A surface made largely of helices asks a binder to solve two chemical problems at once. Its nonpolar side chains must be covered by groups of matching shape, while the acidic groups among them need either a partner or continued access to water. Such a site is presented by the HPr family phosphocarrier protein from Enorma, and the binder here is a nanobody. All structures are computed, and whether a change strengthens, weakens or maintains binding is likewise a calculation, not a measurement.

Target sequence: MGTDGSCFATVTVRLPDGLHVALAYELAALIKTFDAKVSMRSWRREQAIRNGNDLLKLALRDGDSVDVSCSGSDAQALLDAVKGFLSGS

Starting nanobody: QVQLQESGGGLVQAGSSLRLACAATGSLTNARFMGWYRQAPGKQRGMVAIILSNGLTFYADSVKGRFTISRDNAKNTVYLQMNSLKPEDTATYYCHAFYLALIGGVYEPFDYWGQGTQVTVSS

A model of the two together, with the target as the first chain:
């Protein structure tokens, strides 16, 4: 439970065609609307997410488990948005 | 190109409701997401609410439970219902739409913004 700085969740990806290029760029743009930062780890790949290319490096596919860490004044709102985007909920 | 025009702002008492509308001259059906932002004098523009093309919505913590974003694709319009308004909600409210276009094999992002509508909430 983040108060002023950080929060964490593990998310199961539910994107039938994975996090392909258009979705990665869309998610990156969505992330930038929050006053917070996010990093993500899938398997052995970990990225601080600054743009769509960072998301593509994770090679996320439908069914993958990804750990999502957010920090900043909007950390919980960003975490909720990333969870919703990746899992559809 | 897309042009966005906000309406519905005004001067109201604390505790009142307002409904903002953002009408587009171009199609909103291809927008990846749309949202409302606000900026008070001397402050940076901040996100208020976002709606994705699949209907999922996200809100700044300061407005959760009081504001609702919605979209009417048939009218090419996005709305912000603002309930239980507080003086700290006083700001210029801007509509935003985000698009990705595939140009020459490369995705290009495009952000469109309205001119803003003023909301003033007196105590």
């Amino acid at each position: 439970m983040g108060t002023d700085g950080s929060c964490f969740a593990t998310v199961t990806v539910r994107l039938p065609d994975g996090l392909h290029v258009a979705l990665a760029y869309e998610l990156a743009a969505l992330i930038k609307t929050f006053d917070a930062k996010v990093s993500m780890r899938s398997w052995r790949r970990e990225q601080a997410i600054r743009n769509g290319n960072d998301l593509l490096k994770l090679a996320l596919r439908d069914g993958d488990s990804v750990d999502v860490s957010c920090s900043g004044s909007d950390a919980q709102a960003l975490l909720d948005a990333v969870k919703g985007f990746l899992s559809g909920s | 190109q897309v042009q966005l025009q906000e309406s519905g702002g005004g001067l109201v008492q604390a505790g009142s409701s307002l409904r903002l509308a953002c009408a587009a001259t171009g199609s909103l059906t291809n927008a990846r997401f749309m949202g409302w932002y606000r900026q008070a004098p001397g402050k940076q523009r901040g996100m208020v609410a976002i709606i994705l093309s699949n209907g999922l919505t996200f809100y700044a913590d300061s407005v959760k439970g009081r504001f609702t974003i919605s979209r009417d694709n048939a009218k090419n319009t996005v709305y912000l219902q603002m309930n239980s308004l507080k003086p700290e909600d006083t700001a210029t409210y801007y509509c935003h739409a985000f698009y990705l276009a595939l140009i020459g094999g490369v995705y290009e992002p495009f952000d469109y913004w309205g001119q803003g509508t003023q909301v003033t909430v007196s105590s």

Numbering runs sequentially along each chain, without an antibody scheme. One helical stretch of the target bears Val21, Ala22, Tyr25, Glu26, Ala29, Leu30 and Thr33, followed by Phe34 in a loop. Another bears Ala77, Asp80, Ala81, Gly84 and Phe85, leading to the loop residues Gly88 and Ser89. The nanobody meets the first with all three CDR loops and the framework residues Tyr37 and Met47, and the second with CDR2 and framework Lys64. Replacements are always in the binder, and each mutant is made from and compared with the parent, the best design so far.

Leu52Ile + Leu56Pro leaves the nanobody a weaker binder in the prediction. In the parent, these CDR2 leucines cover the target's Leu30, Phe85 and Gly88. Ile52 keeps only Leu30, Pro56 finds no lasting partner, and the binder's Phe33 and Phe58 lose contacts too. Early branching and a proline ring both restrict a backbone, so the loop may fit less well.

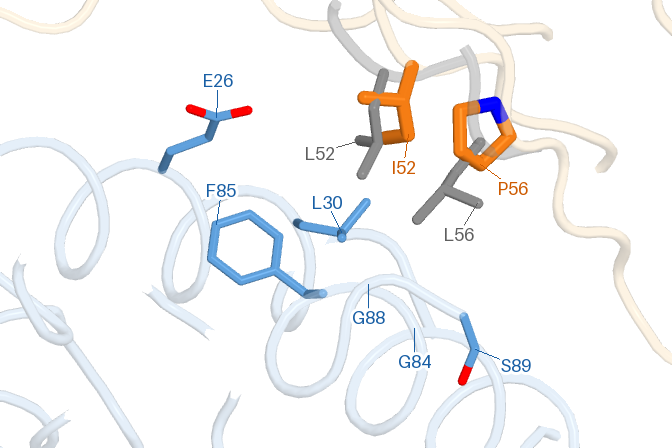
Leu52Ile + Leu56Pro, with old side chains in gray, new ones in orange and target residues, including Leu30, Phe85 and Gly88, in blue. Only one of the repeated predictions is pictured each time, with dashes for its possible hydrogen bonds; the text counts only contacts that most of the models share.

With Phe33Tyr + Ile50Leu + Phe58Arg + Tyr59Phe in place, predicted binding is far worse. No reliable complex emerges, so the new contacts are unknown. The parent's Phe33 (CDR1) and Ile50 (CDR2) share the target's Leu30, while Phe58 lies over its Asp80, Ala81 and Gly84. Adding a hydroxyl and a charge to this largely nonpolar layer may be costly.

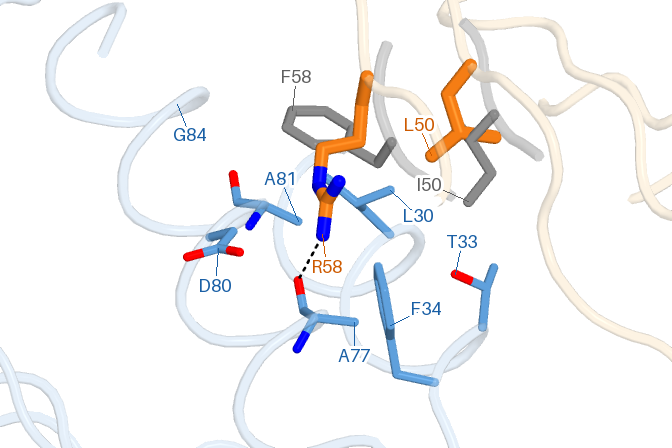
Phe58Arg + Ile50Leu, with the target's Leu30, Phe34, Asp80 and Ala81.

Phe58Trp + Tyr59Glu is predicted to weaken the interaction. Tryptophan keeps the phenylalanine's contacts, reaches the target's Leu30 and forms a hydrogen bond to the backbone of its Asp80. Position 59 makes no steady contact before or after. The contacts alone do not explain the decline.

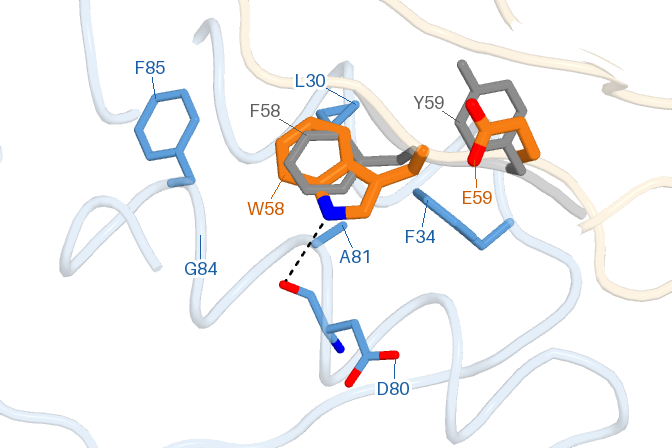
Phe58Trp + Tyr59Glu, with the target's Leu30, Asp80, Ala81 and Gly84.

Phe58Ile + Phe98Tyr + Tyr107Trp + Pro109Glu gives a stronger predicted binder, which becomes the parent. Ile58 keeps the target's Ala81 but trades Asp80 and Gly84 for Phe34 and Ala77, natural partners for an aliphatic group. In CDR3, Tyr98 adds the target's Glu26 to its contact with Ala29, Trp107 still covers Val21, Ala22 and Tyr25, and Glu109 meets Tyr25, which proline did not. The binder's Leu56 leaves the target's Gly88 and now rests on Gly84. Better coverage of both helices may explain the gain, but no single replacement can be credited.

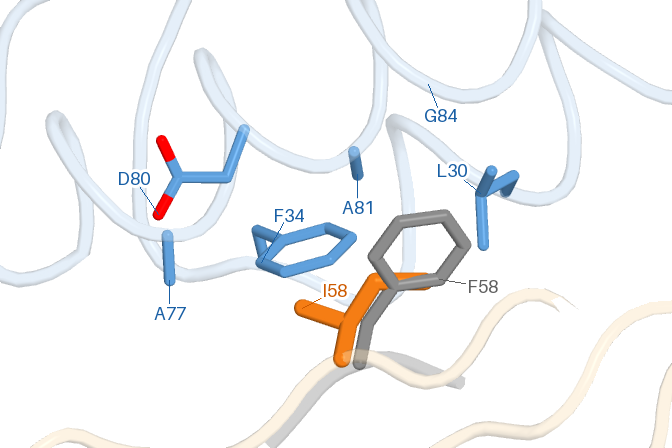
Phe58Ile, with the target's Phe34, Ala77, Asp80 and Ala81.

With Phe33Leu + Leu52Ser + Tyr59Ala + Tyr98Arg in place, the model binds worse. Leu33 gives up the target's Glu26 and Thr33, Ser52 moves from Leu30 to Phe85, and Ala59 loses a glancing contact with Ala77. Arg98 leaves Glu26 and sits near the target's Lys32, a probable repulsion. The binder's Ser53 gains hydrogen bonds to Glu26, but these apparently cannot offset the losses, which extend to framework Tyr37 and Met47.

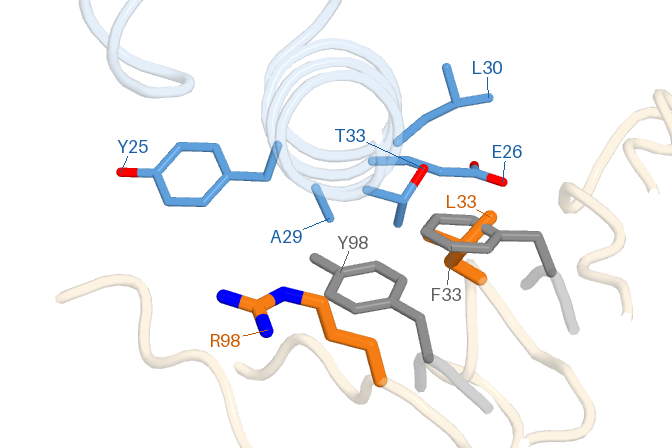
Phe33Leu + Tyr98Arg, with the target's Glu26, Ala29, Leu30 and Thr33.

Phe33Tyr + Glu109Asp, though chemically modest, greatly weakens the predicted interaction. Tyr33 forms a hydrogen bond to the backbone of the target's Ala29 and keeps Leu30, but no longer lies against Glu26, Ala29 or Thr33. The shorter Asp109 misses the target's Tyr25. Satisfying the hydroxyl may displace the ring, and nearby CDR2 contacts with the target's Leu30 and Phe34 also lapse.

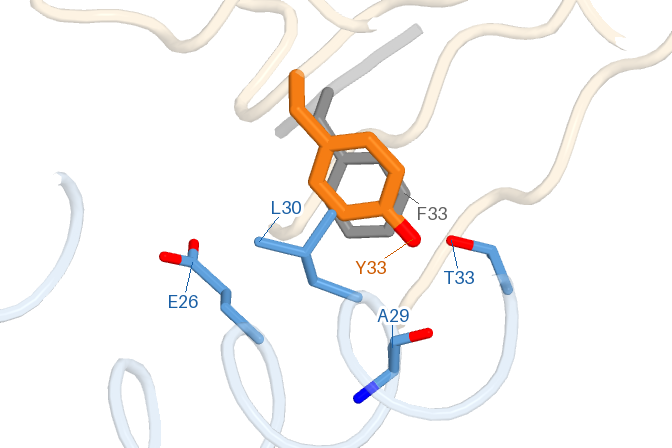
Phe33Tyr, with the target's Glu26, Ala29, Leu30 and Thr33.

Leu56Asp + Tyr98Arg + Leu100Met + Glu109Asp yields a far weaker binder by calculation. Asp56 only grazes the target's Gly84, Arg98 loses Glu26, and Asp109 loses Tyr25. Met100, in CDR3, keeps leucine's contacts with the target's Ala22 and Tyr25 and adds Glu26, including a backbone hydrogen bond. Despite other new contacts, the binder's Phe33 and Leu52 both lose packing, suggesting a poorer fit at the center.

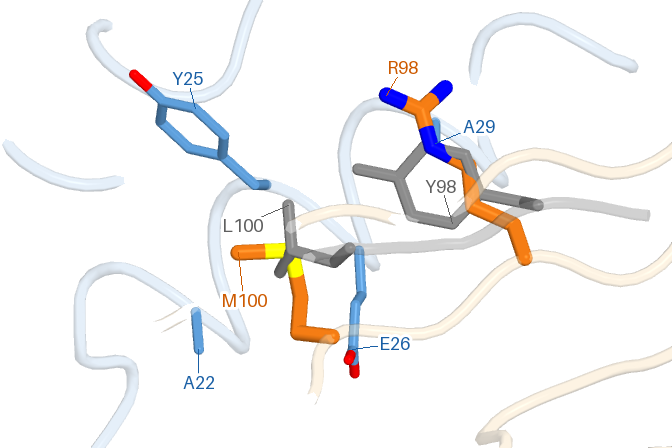
Leu100Met + Tyr98Arg, with the target's Ala22, Tyr25, Glu26 and Ala29.

With Ile50Phe + Leu56Ser + Tyr98His + Leu100His in place, binding is expected to be much poorer, and the model settles on no trustworthy arrangement. A ring may crowd the space where Ile50 meets the target's Leu30 and Phe34. Serine and the histidines also offer less nonpolar surface to its Gly84, Ala29 and Ala22.

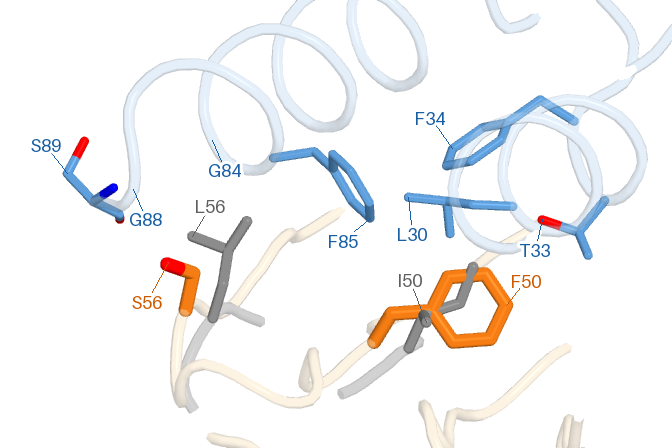
Ile50Phe + Leu56Ser, with the target's Leu30, Phe34 and Gly84.

Ile50Asp + Leu56Gly sharply weakens predicted binding, again without a dependable structure. In the parent's geometry, aspartate would face the target's Leu30 and Phe34, which cannot compensate a carboxylate for lost water. Glycine removes the side chain that covered the target's Gly84.

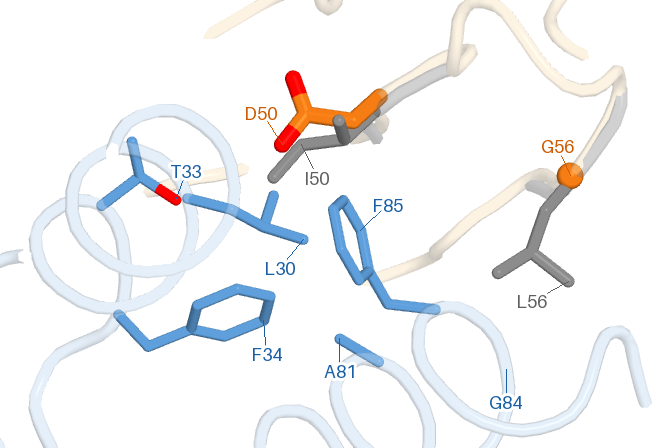
Ile50Asp + Leu56Gly laid onto the parent's pose, with the target's Leu30, Phe34 and Gly84.

Leu52Met + Ile58Lys makes a much weaker binder in the model, and its position on the target is uncertain. Methionine keeps the nonpolar character of the leucine on the target's Leu30, but lysine brings charge to the patch formed by its Phe34, Ala77 and Ala81. That is a plausible penalty, although it is not tested alone.

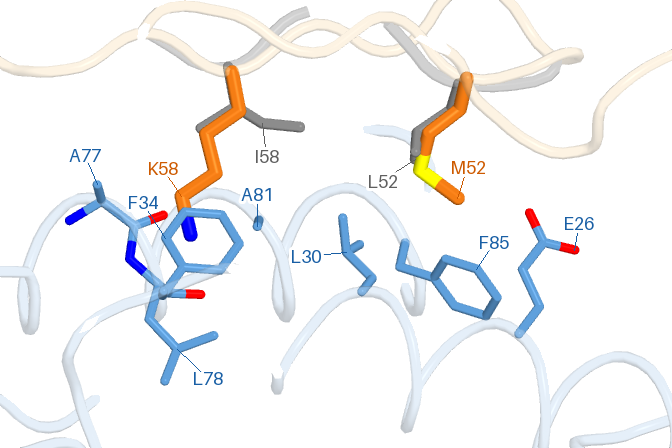
Ile58Lys + Leu52Met laid onto the parent's pose, with the target's Leu30, Phe34, Ala77 and Ala81.

With Phe33Met + Leu52Phe + Leu56Tyr + Trp107Glu in place, computed binding falls steeply and no convincing complex forms. The mutant removes the rings covering the target's Ala29 and Val21, putting a charge in place of the latter, and adds rings where leucines met its Leu30 and Gly84. Lost packing and crowding could both contribute.

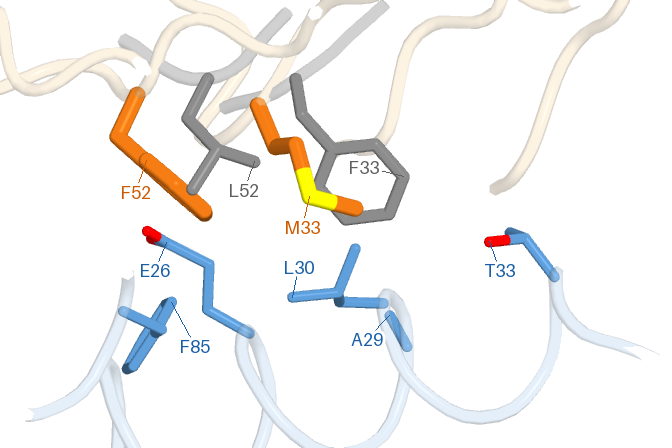
Phe33Met + Leu52Phe, with the target's Glu26, Ala29, Leu30 and Phe85.

Phe33Ile + Leu52Phe + Leu56Gly + Tyr98Trp is predicted to weaken the interaction severely, with no reliable placement. The side chains that met the target's Glu26, Ala29 and Leu30 all change shape, and the one on its Gly84 disappears. The mutant remains hydrophobic, which suggests that hydrophobicity without matching shape is insufficient.

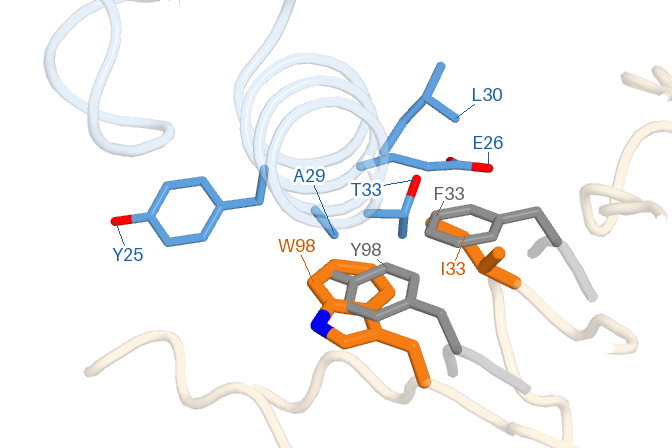
Phe33Ile + Tyr98Trp, with the target's Glu26, Ala29, Leu30 and Thr33.

Thr29Phe + Asn30Gly + Ser53Asp + Leu100Ile leaves the nanobody with weaker predicted binding. The CDR1 positions 29 and 30 and CDR2 position 53 make no lasting contact before or after. Ile100 retains the target's Ala22 and Tyr25 and adds Glu26. The binder's Arg32 gains the target's Phe85, while Phe33 slips off Glu26 and Thr33, so the effect may be indirect, through loop shape.

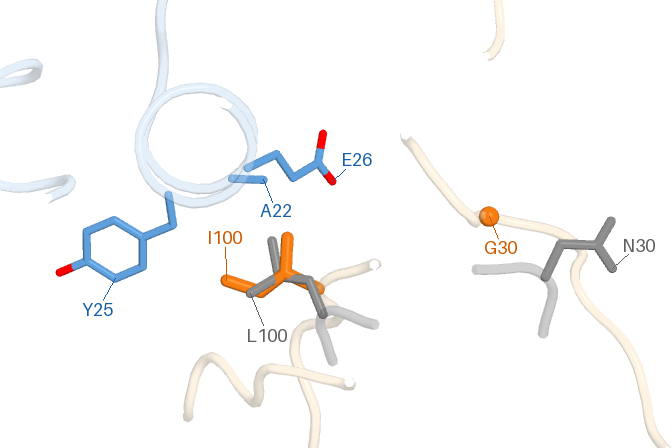
Leu100Ile + Asn30Gly, with the target's Ala22, Tyr25 and Glu26.

With Arg32Gln + Glu109Trp in place, the computed interaction is far weaker and its geometry unresolved. Neutral glutamine cannot reproduce the salt bridge from Arg32, in CDR1, to the target's Glu26. Tryptophan also demands more room beside the target's Tyr25 than glutamate does. Either could be responsible.

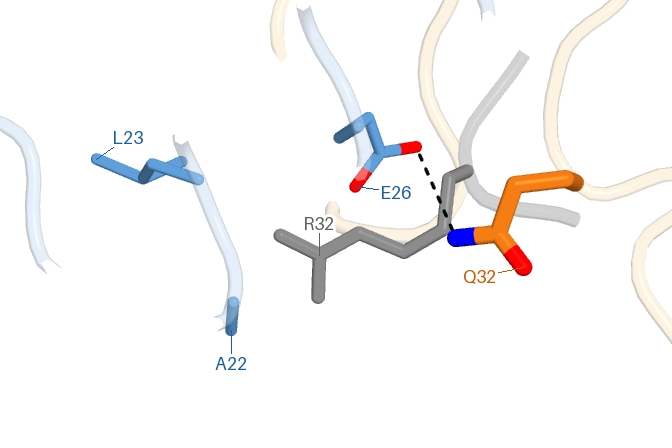
Arg32Gln, with the target's Ala22, Leu23 and Glu26.

Arg32Tyr + Ile50Leu + Leu56Phe + Tyr98Phe lowers predicted affinity. Tyr32 lies against the target's Ala22 and Glu26 without a salt bridge. Leu50 loses Phe34 and only brushes Leu30, Phe98 loses Glu26, and Phe56 extends from Gly84 to Gly88 and Ser89. The binder's Ser53 gains hydrogen bonds to Glu26, but its Tyr37 and Met47 release the target's Thr33 and Phe34. Gains at the rim seem not to repay these losses.

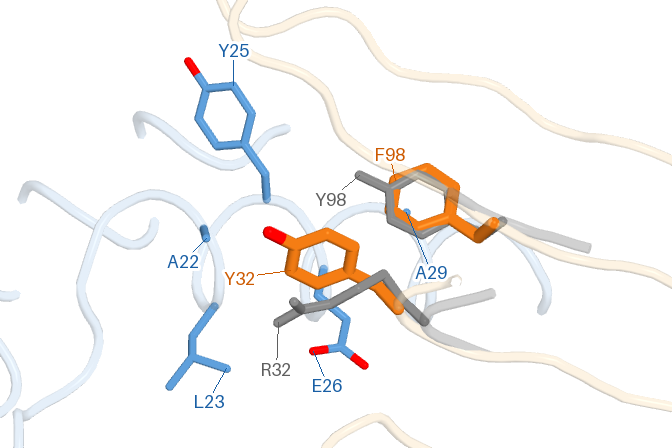
Tyr98Phe + Arg32Tyr, with the target's Ala22, Glu26 and Ala29.

Leu56Asn + Trp107Met produces a poorer binder in the calculation. Asn56 exchanges packing on the target's Gly84 for a hydrogen bond to its backbone. Met107 keeps the target's Tyr25 but uncovers Val21 and Ala22, perhaps because a slender chain cannot span what a ring does. The binder's Ile58 also leaves the target's Ala77, and the salt bridge from Lys64 to the target's Asp80 is lost.

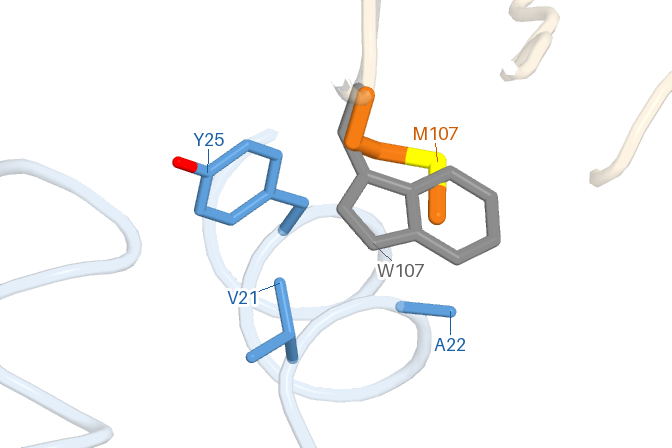
Trp107Met, with the target's Val21, Ala22 and Tyr25.

With Phe33Met + Leu52Ile + Ser53Thr + Tyr98Leu in place, the nanobody is expected to bind far worse. Met33 retains only the target's Leu30, Ile52 moves from Leu30 to Phe85, Thr53 just reaches Glu26, and Leu98 scarcely meets Ala29. The binder's Ile50 and Ile58 both leave the target's Phe34. A new salt bridge from Glu109 to the target's Lys32 apparently cannot make up for the lost packing.

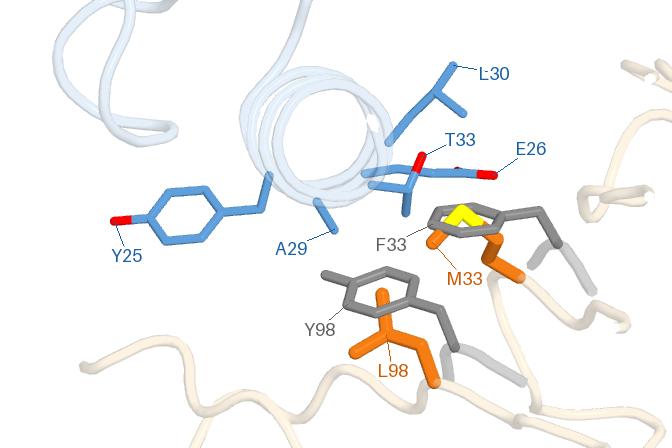
Phe33Met + Tyr98Leu, with the target's Glu26, Ala29, Leu30 and Thr33.

Tyr98Phe + Leu100Phe weakens the modelled interaction greatly. Without the hydroxyl, residue 98 keeps the target's Ala29 but loses Glu26. Phe100 keeps Ala22 and trades Tyr25 for Glu26, and the binder's Ile58 leaves the target's Phe34. Since Phe98 was present in the starting design, the ring at position 100 is a reasonable suspect, though unproven.

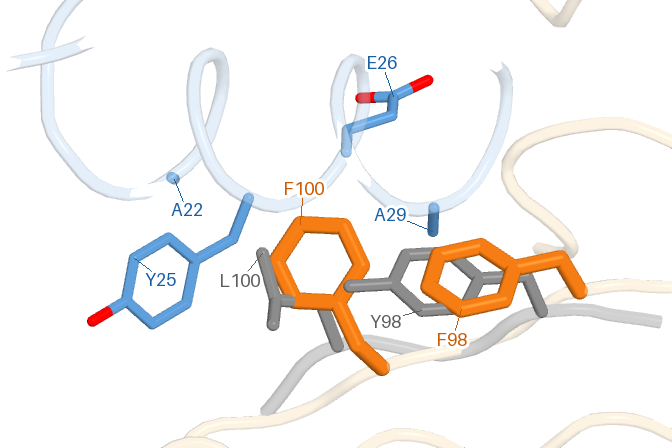
Tyr98Phe + Leu100Phe, with the target's Ala22, Tyr25, Glu26 and Ala29.

Leu56Val + Leu100Ile makes the nanobody a stronger predicted binder, and both replacements are kept. Val56 touches the target's Gly88 as well as Gly84, while Ile100 preserves the contacts with Ala22 and Tyr25. The binder's Asn54 gains a hydrogen bond to the backbone of Gly84, and Ile58 adds the target's Asp80. Compact valine may let CDR2 settle closer to the glycines. Ile100 also appeared in a mutant that fared worse, so its own contribution is uncertain.

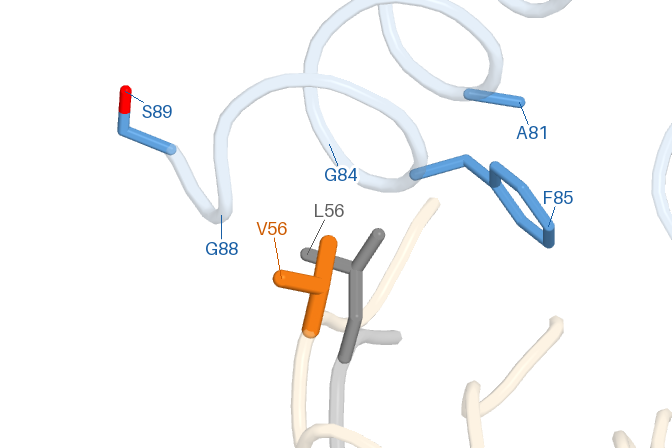
Leu56Val, with the target's Gly84, Phe85 and Gly88.

The best design overall is therefore Leu56Val + Phe58Ile + Phe98Tyr + Leu100Ile + Tyr107Trp + Pro109Glu. Its predicted binding is far better than that of the starting nanobody, and its interface is modelled with confidence.

Final nanobody: QVQLQESGGGLVQAGSSLRLACAATGSLTNARFMGWYRQAPGKQRGMVAIILSNGVTIYADSVKGRFTISRDNAKNTVYLQMNSLKPEDTATYYCHAYYIALIGGVWEEFDYWGQGTQVTVSS

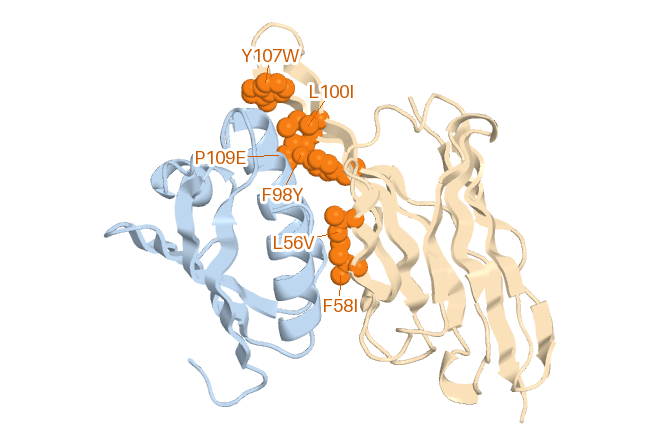
The whole final complex, with the target in pale blue, the binder in pale orange and side chains that differ from the start as orange spheres.

The predictions favor a closely fitted nonpolar center. The target's Ala29, Leu30 and Phe34 are best served by the binder's Phe33, Ile50 and Leu52, supported by Met47; every mutant altering any of the first three fares worse, though always with another replacement present. Position 58 does best with a branched aliphatic group against the target's Phe34, Ala77 and Ala81, and position 56 with a compact nonpolar one against its Gly84 and Gly88. In CDR3, the favored combination is tyrosine at 98 over the target's Glu26 and Ala29, leucine or isoleucine at 100, and a broad ring at 107 across its Val21, Ala22 and Tyr25.

Around this center, the models favor keeping salt bridges from Arg32 and Lys64 to the target's Glu26 and Asp80, and hydrogen bonds from Tyr37 and Asn54 to its Thr33 and Gly84. Glu109 is retained, though it shows no steady contact in the final model. The predictions argue against charge at binder positions 50 and 58, a positive group near the target's Lys32, extra bulk at 50, 52 or 100, and new polar contacts bought at the expense of packing.